# Designing a minibinder for a CarD-like protein

Our target is the CarD-like/TRCF RNAP-interacting domain-containing protein from Agathobacter.

Target sequence: MFEVGEYVLKIGNGVCRIDQIGHPDFAVGDKTQMYYYLVPEVKKGSKLYVPVEGAETKIRDVMTKEEAMELIGQFTRIEPLQVKVEKLREQEYKEAIRSGKPHCLVSVLKDLYNRRKARQDAGKKSTACDEKYFRMAEDELYTELAFALDKDIDDIPVMISEEFLNQ

Starting binder: DRMLRELLESIPDFSDEEIALVEKEYRKAVRKAKKKKDGGVVIVIVRTDDVTVVHELEKVDGGVKIRIFIVDDGDIIVLEN

The two are predicted to dock like this:
């Protein structure tokens, strides 16, 4: 499905380049399976190995530039994640992040941003749990947007803030 | 250490308690590897409900060579020092 040298989105790990396809020579894993060797663009201190069989549920194409611009333009129209049962909030964040879908990541970020603002207005700090999921969703989405738009990742929060504020 | 923590926090299926367990076992494994006098490899496996972490530590000249494998749903993440 994918070839060496291609950039892909690894769900949960962000944009990666396929460095090799082969059989890893270490004790962990299944030596009878072929693996994609992935090098993350962020957190380059790690390497990922994803079995080629079943990879279609774990890896997708990176957004095009046009798709990224469209997503940013739709930011104000994407509804924040609606958590109906508070005790399931963390599970819903995990599920949305695991989907790997950019609009799901945006919905998580919008909900968590609203929660952060509400707590700030009440003189409170964000919880560690909220900040964990904000960082996870932000890292995955912003890395893909930066790659698709050929921009520094540091520019992405500014672009999104400006779009959000112009609404 | 810090790189390990950051990686573990990026995995949605890991709770804070599971991360603490993996870090605790990592620290134990490092102490055990440092006590080996003739070299040799220490392998420590931490299995959680969804994820398996394998610490592979070898005492070498100048310290400990560390390789950490995180196995999640068939995917393998490798960290080396």
């Amino acid at each position: 499905m994918f070839e060496v040298g291609e950039y892909v989105l690894k769900i949960g790990n962000g944009v990666c380049r396929i460095d090799q396809i082969g059989h890893p020579d270490f004790a962990v894993g299944d030596k009878t399976q072929m693996y994609y060797y992935l090098v993350p663009e962020v957190k380059k201190g790690s390497k990922l190995y994803v079995p080629v069989e079943g990879a279609e549920t774990k890896i997708r194409d990176v957004m095009t530039k046009e798709e990224a611009m469209e997503l940013i333009g739709q930011f104000t129209r994407i509804e924040p994640l609606q958590v109906k049962v508070e005790k399931l909030r963390e599970q819903e964040y995990k599920e949305a992040i695991r989907s790997g879908k950019p609009h799901c990541l945006v919905s998580v970020l919008k909900d968590l941003y609203n929660r952060r603002k509400a707590r700030q207005d009440a003189g409170k700090k964000s919880t560690a749990c909220d900040e964990k999921y904000f960082r996870m969703a932000e890292d995955e989405l912003y890395t893909e947007l930066a790659f698709a738009l050929d921009k520094d990742i540091d520019d992405i929060p500014v672009m999104i803030s400006e779009e959000f504020l112009n609404q | 250490d810090r790189m390990l923590r950051e990686l573990l926090e990026s995995i949605p299926d890991f709770s804070d308690e599971e991360i603490a367990l993996v870090e605790k076992e990592y620290r134990k494994a490092v102490r055990k590897a440092k006590k080996k006098k003739d070299g040799g490899v220490v392998i420590v496996i931490v299995r959680t409900d969804d994820v398996t972490v394998v610490h592979e530590l070898e005492k070498v000249d100048g310290g400990v060579k560390i390789r950490i494998f995180i196995v999640d749903d068939g995917d393998i993440i490798v960290l080396e020092n």

All the structures and effects we discuss come from computation, not from experiment.

## 1. Ser10Thr, Phe69Tyr, Ile76Val

With Ser10Thr, Phe69Tyr and Ile76Val, the variant is predicted to bind about as tightly as the starting design, which remains our template, the best design so far.

In the binder's fourth strand, the shorter Val76 keeps its backbone hydrogen bond to target Tyr49 but no longer reaches target Val28 or Tyr35. In the third strand, Tyr69 holds target Val28 and lets go of Phe26. Position 10, in the first helix, only grazes the target either way. So some packing disappears at no clear net cost.

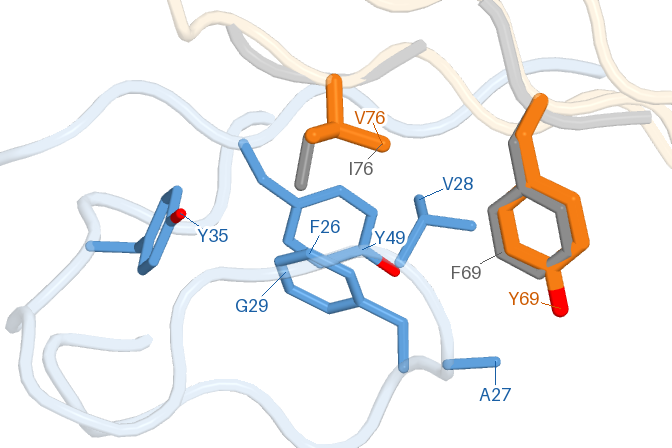
Ile76Val and Phe69Tyr near target Phe26, Val28, Tyr35 and Tyr49, with old side chains gray, new ones orange and target residues blue. Dashes in these pictures mark polar contacts in a single prediction; a bond that most other predictions lack is treated as absent in the text.

## 2. Phe14Asn, Asp75Glu, Ile76Val

What Phe14Asn, Asp75Glu and Ile76Val do to predicted binding is weaken it, so we keep the template.

Glu75, in the fourth strand, preserves the salt bridges to target Lys10 and Lys58 but stops packing against Val50. Loop residue 14 loses its backbone hydrogen bond to target Lys132, and Val76 again gives up target Val28 and Tyr35. These losses apparently outweigh the gains, which include a salt bridge from binder Asp73 to target Lys58.

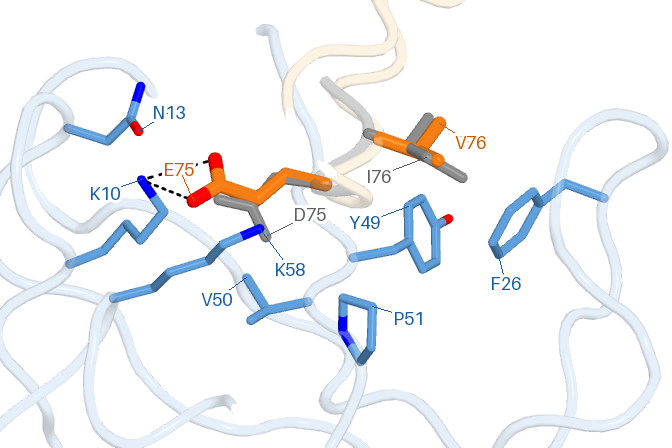
Ile76Val and Asp75Glu with target Lys10, Phe26, Tyr49, Val50 and Lys58.

## 3. Arg67Val, Ile77Leu

The summary for Arg67Val and Ile77Leu is a large predicted setback, and we keep neither.

Third-strand Arg67 only brushes target Phe26, and valine makes no lasting contact. Leu77, in the fourth strand, actually settles against target Leu48. Farther away, binder Met3 loses target Gly45, and binder Phe14 loses its hydrogen bond to target Lys132. The binder may sit differently, but the local contacts do not explain so large a drop.

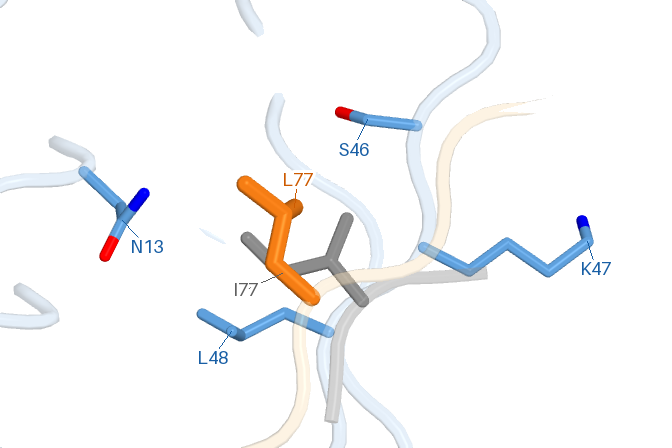
Ile77Leu beside target Asn13, Ser46, Lys47 and Leu48.

## 4. Glu6Asp, Phe69Tyr

Following Glu6Asp and Phe69Tyr, the complex is predicted to be more stable, and this variant becomes the template.

Position 6, in the first helix, has no lasting target contact before or after. Tyr69 this time covers both target Phe26 and Val28, as phenylalanine does, and binder Val71 joins in against Val28. Fuller coverage of this hydrophobic patch may be the benefit, though we cannot credit either substitution alone.

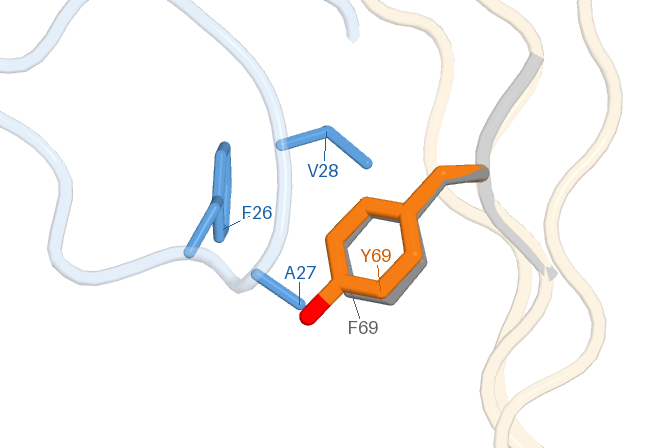
Phe69Tyr with target Phe26, Ala27 and Val28.

## 5. Pro12Leu, Asp73Asn, Leu79Val

The model suggests that Pro12Leu, Asp73Asn and Leu79Val leave affinity lower than before. The template stands.

Loop residue Pro12 rests against target Lys94 and Met136, whereas leucine finds no stable partner. Nearby, binder Asp13 trades its salt bridge to target Arg98 for bridges to Lys94 and Lys132, and binder Glu9 and Phe14 lose polar contacts. Asn73 keeps its loop's backbone hydrogen bond to target Lys58, while Val79, in the fourth strand, loosens against target Ser46. A rearranged loop around position 12 is one plausible cause.

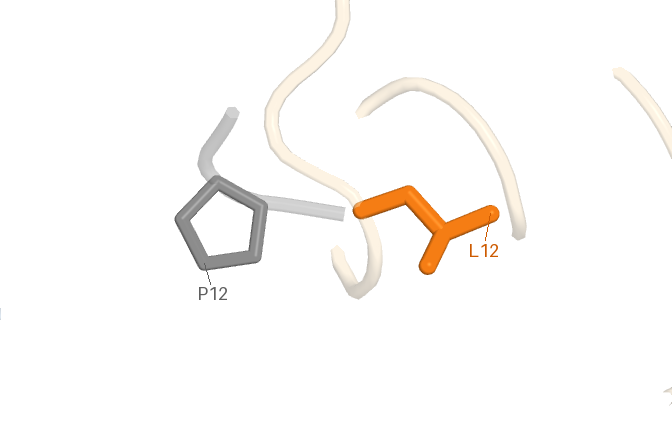
Pro12Leu, with the old binder laid onto the new pose and no target residue near enough to draw.

## 6. Ile11Glu, Ile76Val

As for Ile11Glu and Ile76Val, this variant is expected to bind more loosely, so we set it aside.

Loop position 11 only skims target Met136 with either side chain. Val76 gains packing against target Tyr49 but loses Val28 and Tyr35, while binder Tyr69 and Val71 slip off target Phe26 and Val28, respectively. The bridge from binder Glu9 to target Arg135 also goes. Thinner packing may contribute, but valine is tolerated in variant 1, so the new charge may matter too.

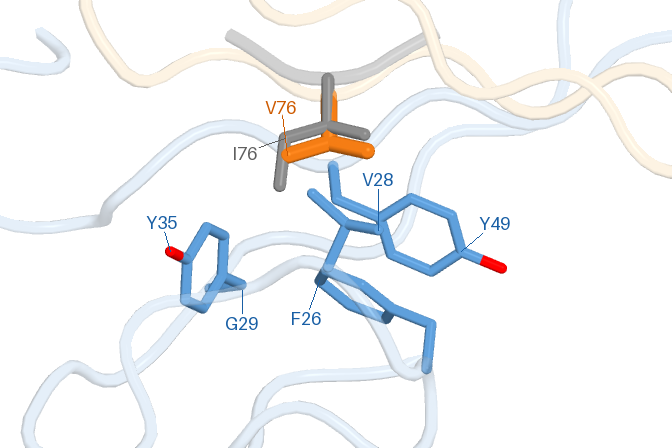
Ile76Val among target Phe26, Val28, Tyr35 and Tyr49.

## 7. Asp6Gln, Ile76Asp, Ile77Lys

What Asp6Gln, Ile76Asp and Ile77Lys do to computed binding is weaken it severely. The template is unchanged.

This variant cannot be placed reliably on the target, so we reason from the template. There, Asp6 is off the interface, Ile76 lies against target Phe26, Val28 and Tyr35, and Ile77 lightly touches the target strand around Leu48. Burying charges means stripping away their water, which probably makes this stretch a poor home for aspartate and lysine.

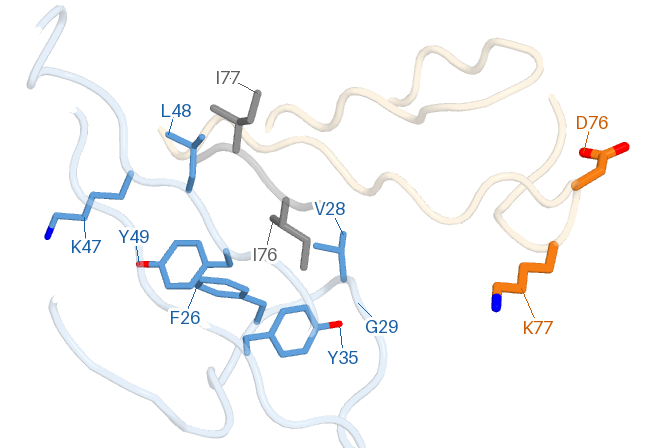
Ile76Asp and Ile77Lys laid onto the template's pose, near target Phe26, Val28, Tyr35, Leu48 and Tyr49.

## 8. Glu9Phe, Asp75Lys

In short, Glu9Phe and Asp75Lys are a major predicted setback, and both are dropped.

Again, no trustworthy bound arrangement emerges. In the template, first-helix Glu9 pairs with target Arg135, and Asp75 with target Lys10 and Lys58. Both acids are now gone, and a lysine at 75 would face two other lysines. Repulsion there is a reasonable suspect, although this pair does not isolate it.

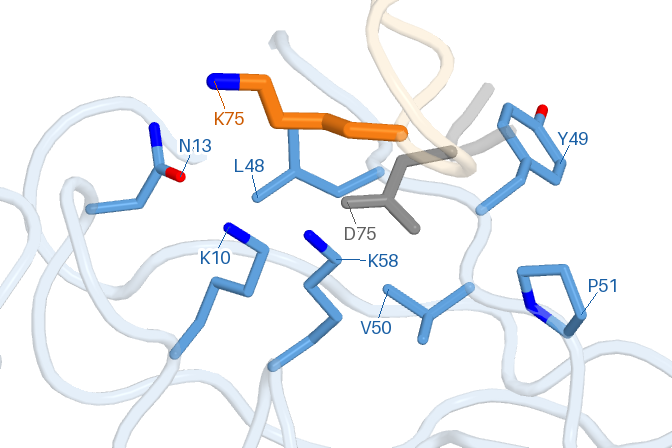
Asp75Lys with target Lys10, Val50 and Lys58.

## 9. Gly74Trp, Ile76Tyr, Val78His

Following Gly74Trp, Ile76Tyr and Val78His, the modelled complex is far less stable, so we retain the template.

There, loop residue Gly74 just reaches the target, while Ile76 and Val78 form backbone hydrogen bonds with target Tyr49 and Lys47, pairing strand with strand. Three bulkier rings could crowd that pairing. This remains an inference, because the variant's position on the target is uncertain.

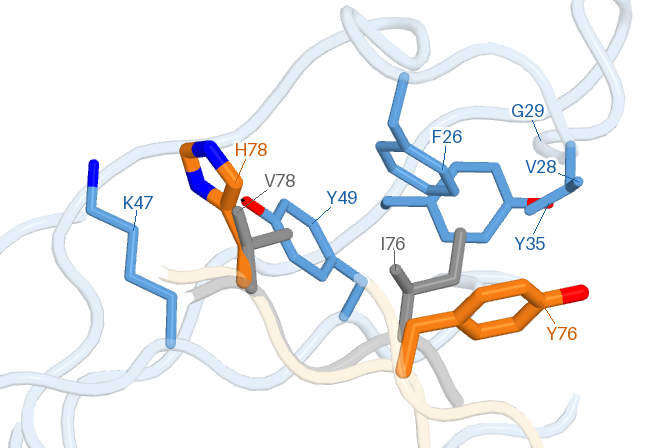
Ile76Tyr and Val78His with target Phe26, Val28, Tyr35, Lys47 and Tyr49.

## 10. Glu9Leu, Ser10Thr, Leu79Ile

The model suggests that Glu9Leu, Ser10Thr and Leu79Ile leave affinity about where it was, and the template stays.

Leu9 gives up the salt bridge to target Arg135 and merely brushes Met136. Thr10 remains marginal, Ile79 eases off target Ser46, and binder Tyr69 picks up target Ala27. Notice that the Glu9 bridge seems dispensable, which strengthens our suspicion of Asp75Lys in variant 8.

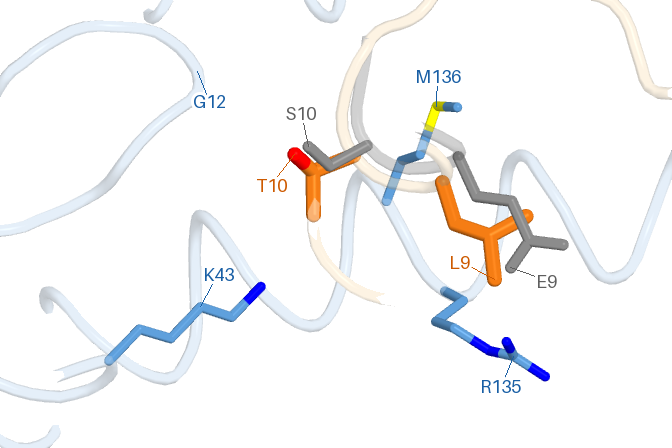
Glu9Leu and Ser10Thr near target Gly12, Lys43, Arg135 and Met136.

## 11. Met3Leu, Pro12Val, Asp50Asn

With Met3Leu, Pro12Val and Asp50Asn, the binder is predicted to hold the target more tightly, and all three enter the template.

In the first helix, Leu3 keeps target Gly45 and adds Lys43. Val12 keeps target Lys94 and Met136 and adds Ile97. Loop position 50 stays off the interface. The added packing plausibly helps. Recall that leucine at 12 loses contact in variant 5, so this site may prefer a compact hydrophobic side chain.

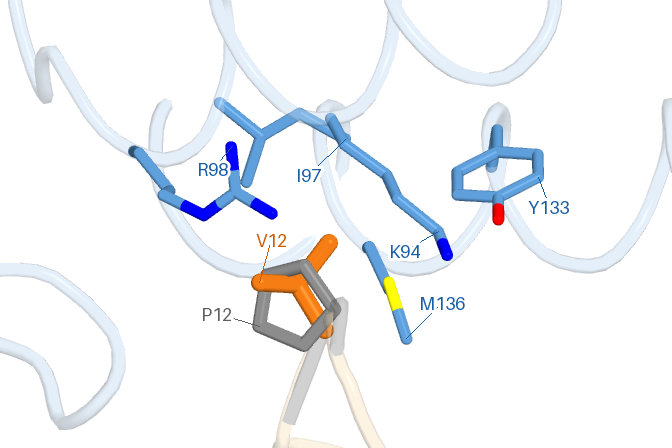
Pro12Val with target Lys94, Ile97, Arg98, Tyr133 and Met136.

## 12. Arg47Tyr, His55Phe, Asp72Gln

What Arg47Tyr, His55Phe and Asp72Gln do to predicted binding is strengthen it, giving us a new template.

These positions lie in the binder's first, second and third strands, and none makes lasting target contact before or after. Binder Ile76 even loses its packing against target Phe26. The contacts do not explain the gain, though an effect on the binder's own fold is possible.

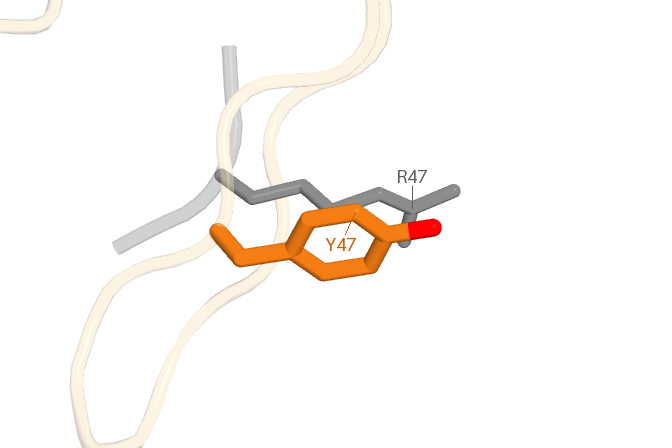
Arg47Tyr, with no target residue close enough to draw.

## 13. Asp1Met, Leu7Val, Tyr26Phe

The summary for Asp1Met, Leu7Val and Tyr26Phe is a roughly neutral change in predicted binding, so none is carried forward.

They sit at the binder's amino terminus and in its first and second helices. Neither the old nor the new side chains engage the target steadily, which fits the outcome.

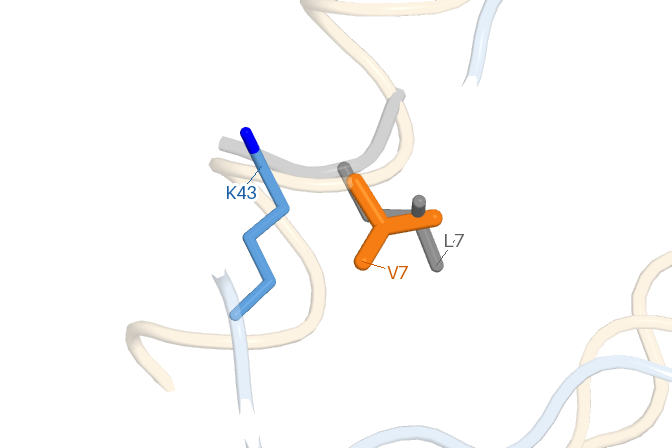
Leu7Val with target Lys43.

## 14. Glu9Asn, Asp13Leu, Val78Lys

Following Glu9Asn, Asp13Leu and Val78Lys, the complex is expected to be much less stable. We keep the template.

Position 9 is by now peripheral with either residue. Leu13 exchanges the salt bridge to target Arg98 for packing against Lys94, Ile97, Tyr133 and Met136, but binder Val12 loses its hold on that same surface. Lys78 keeps the backbone bond to target Lys47 and the packing with Tyr49, yet loses Phe26. Both the disturbed loop and a charge beside the aromatic patch could be costly.

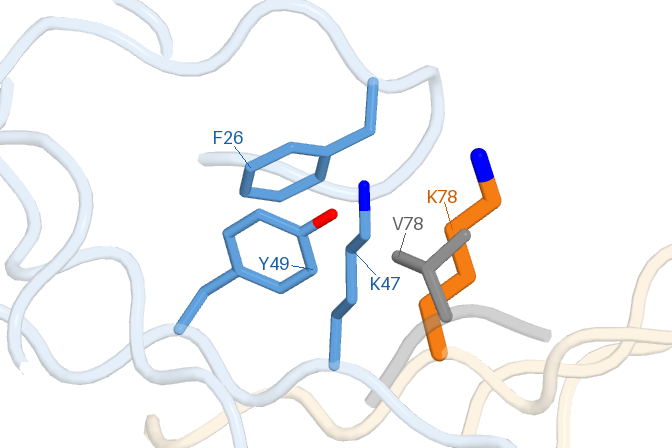
Val78Lys beside target Phe26, Lys47 and Tyr49.

## 15. Ser10Val, Asp75Pro, Leu79Ile

The model suggests that Ser10Val, Asp75Pro and Leu79Ile leave affinity far lower than before, and the template holds.

Pro75 loses the salt bridges to target Lys10 and Lys58 and the packing with Val50, and only grazes Pro51. Proline also fits poorly in most strands. Position 10 stays marginal, Ile79 loosens against target Ser46, and binder Val12 loses target Ile97. Since Leu79Ile is tolerated in variant 10, Asp75Pro is the likeliest cause.

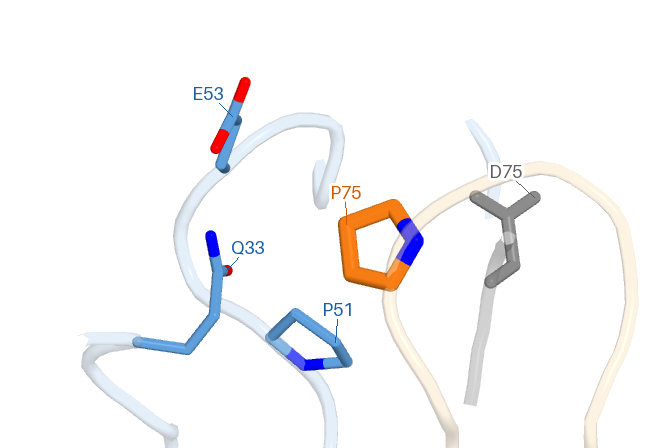
Asp75Pro, with the old binder laid onto the new pose, near target Gln33, Pro51 and Glu53.

## 16. Asp16Glu, Arg67Leu, Val78Asp

As for Asp16Glu, Arg67Leu and Val78Asp, this variant is predicted to bind far more loosely, and we leave it behind.

Asp78 keeps its backbone bond to target Lys47 and adds a hydrogen bond to Tyr49 but, like lysine, loses Phe26. Position 16, in the second helix, and position 67 lose their faint contacts. Binder Tyr69, Val71 and Leu79 also shed packing, although Ile76 gains some. Charge at 78 again looks unsuitable, but replacing Arg67 also accompanies a large drop in variant 3.

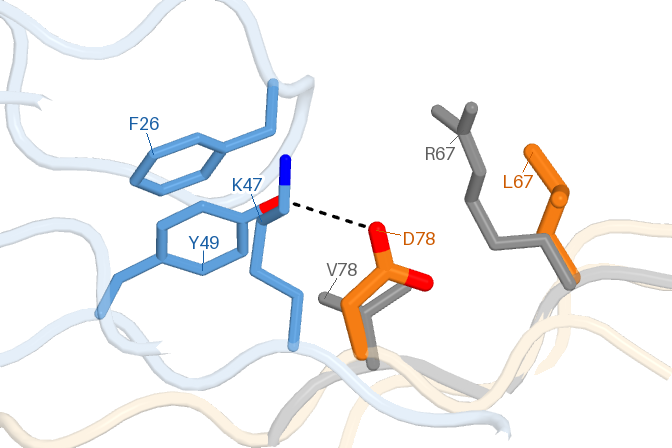
Val78Asp and Arg67Leu with target Phe26, Lys47 and Tyr49.

## What this target wants

Our best design is variant 12, with far better predicted binding than the start and a confidently modelled interface. It carries Met3Leu, Glu6Asp, Pro12Val, Arg47Tyr, Asp50Asn, His55Phe, Phe69Tyr and Asp72Gln.

Final binder: DRLLRDLLESIVDFSDEEIALVEKEYRKAVRKAKKKKDGGVVIVIVYTDNVTVVFELEKVDGGVKIRIYIVQDGDIIVLEN

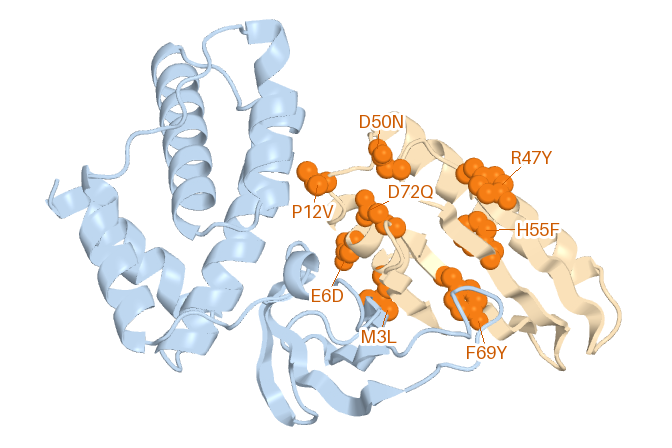
The whole final complex, with the target pale blue, the binder pale orange and side chains that differ from the start as orange spheres.

The predictions favor a binder strand whose backbone pairs with target Lys47 and Tyr49. Along it, they favor aspartate at 75 for target Lys10 and Lys58, isoleucine at 76 for target Val28 and Tyr35, and valine at 78 for target Phe26 and Tyr49. An aromatic ring at binder position 69, together with Val54 and Val71, completes the cover over target Val28. At a second patch, they favor a compact hydrophobic residue at 12 against target Lys94, Ile97 and Met136, with binder Asp13 bridging to target Arg98.

Because the substitutions come in groups, these preferences are inferences, and so are the warnings. The predictions argue against lysine or proline at 75, charges at 76 through 78, and bulky rings crowded along the pairing strand, and they suggest caution in replacing binder Arg67.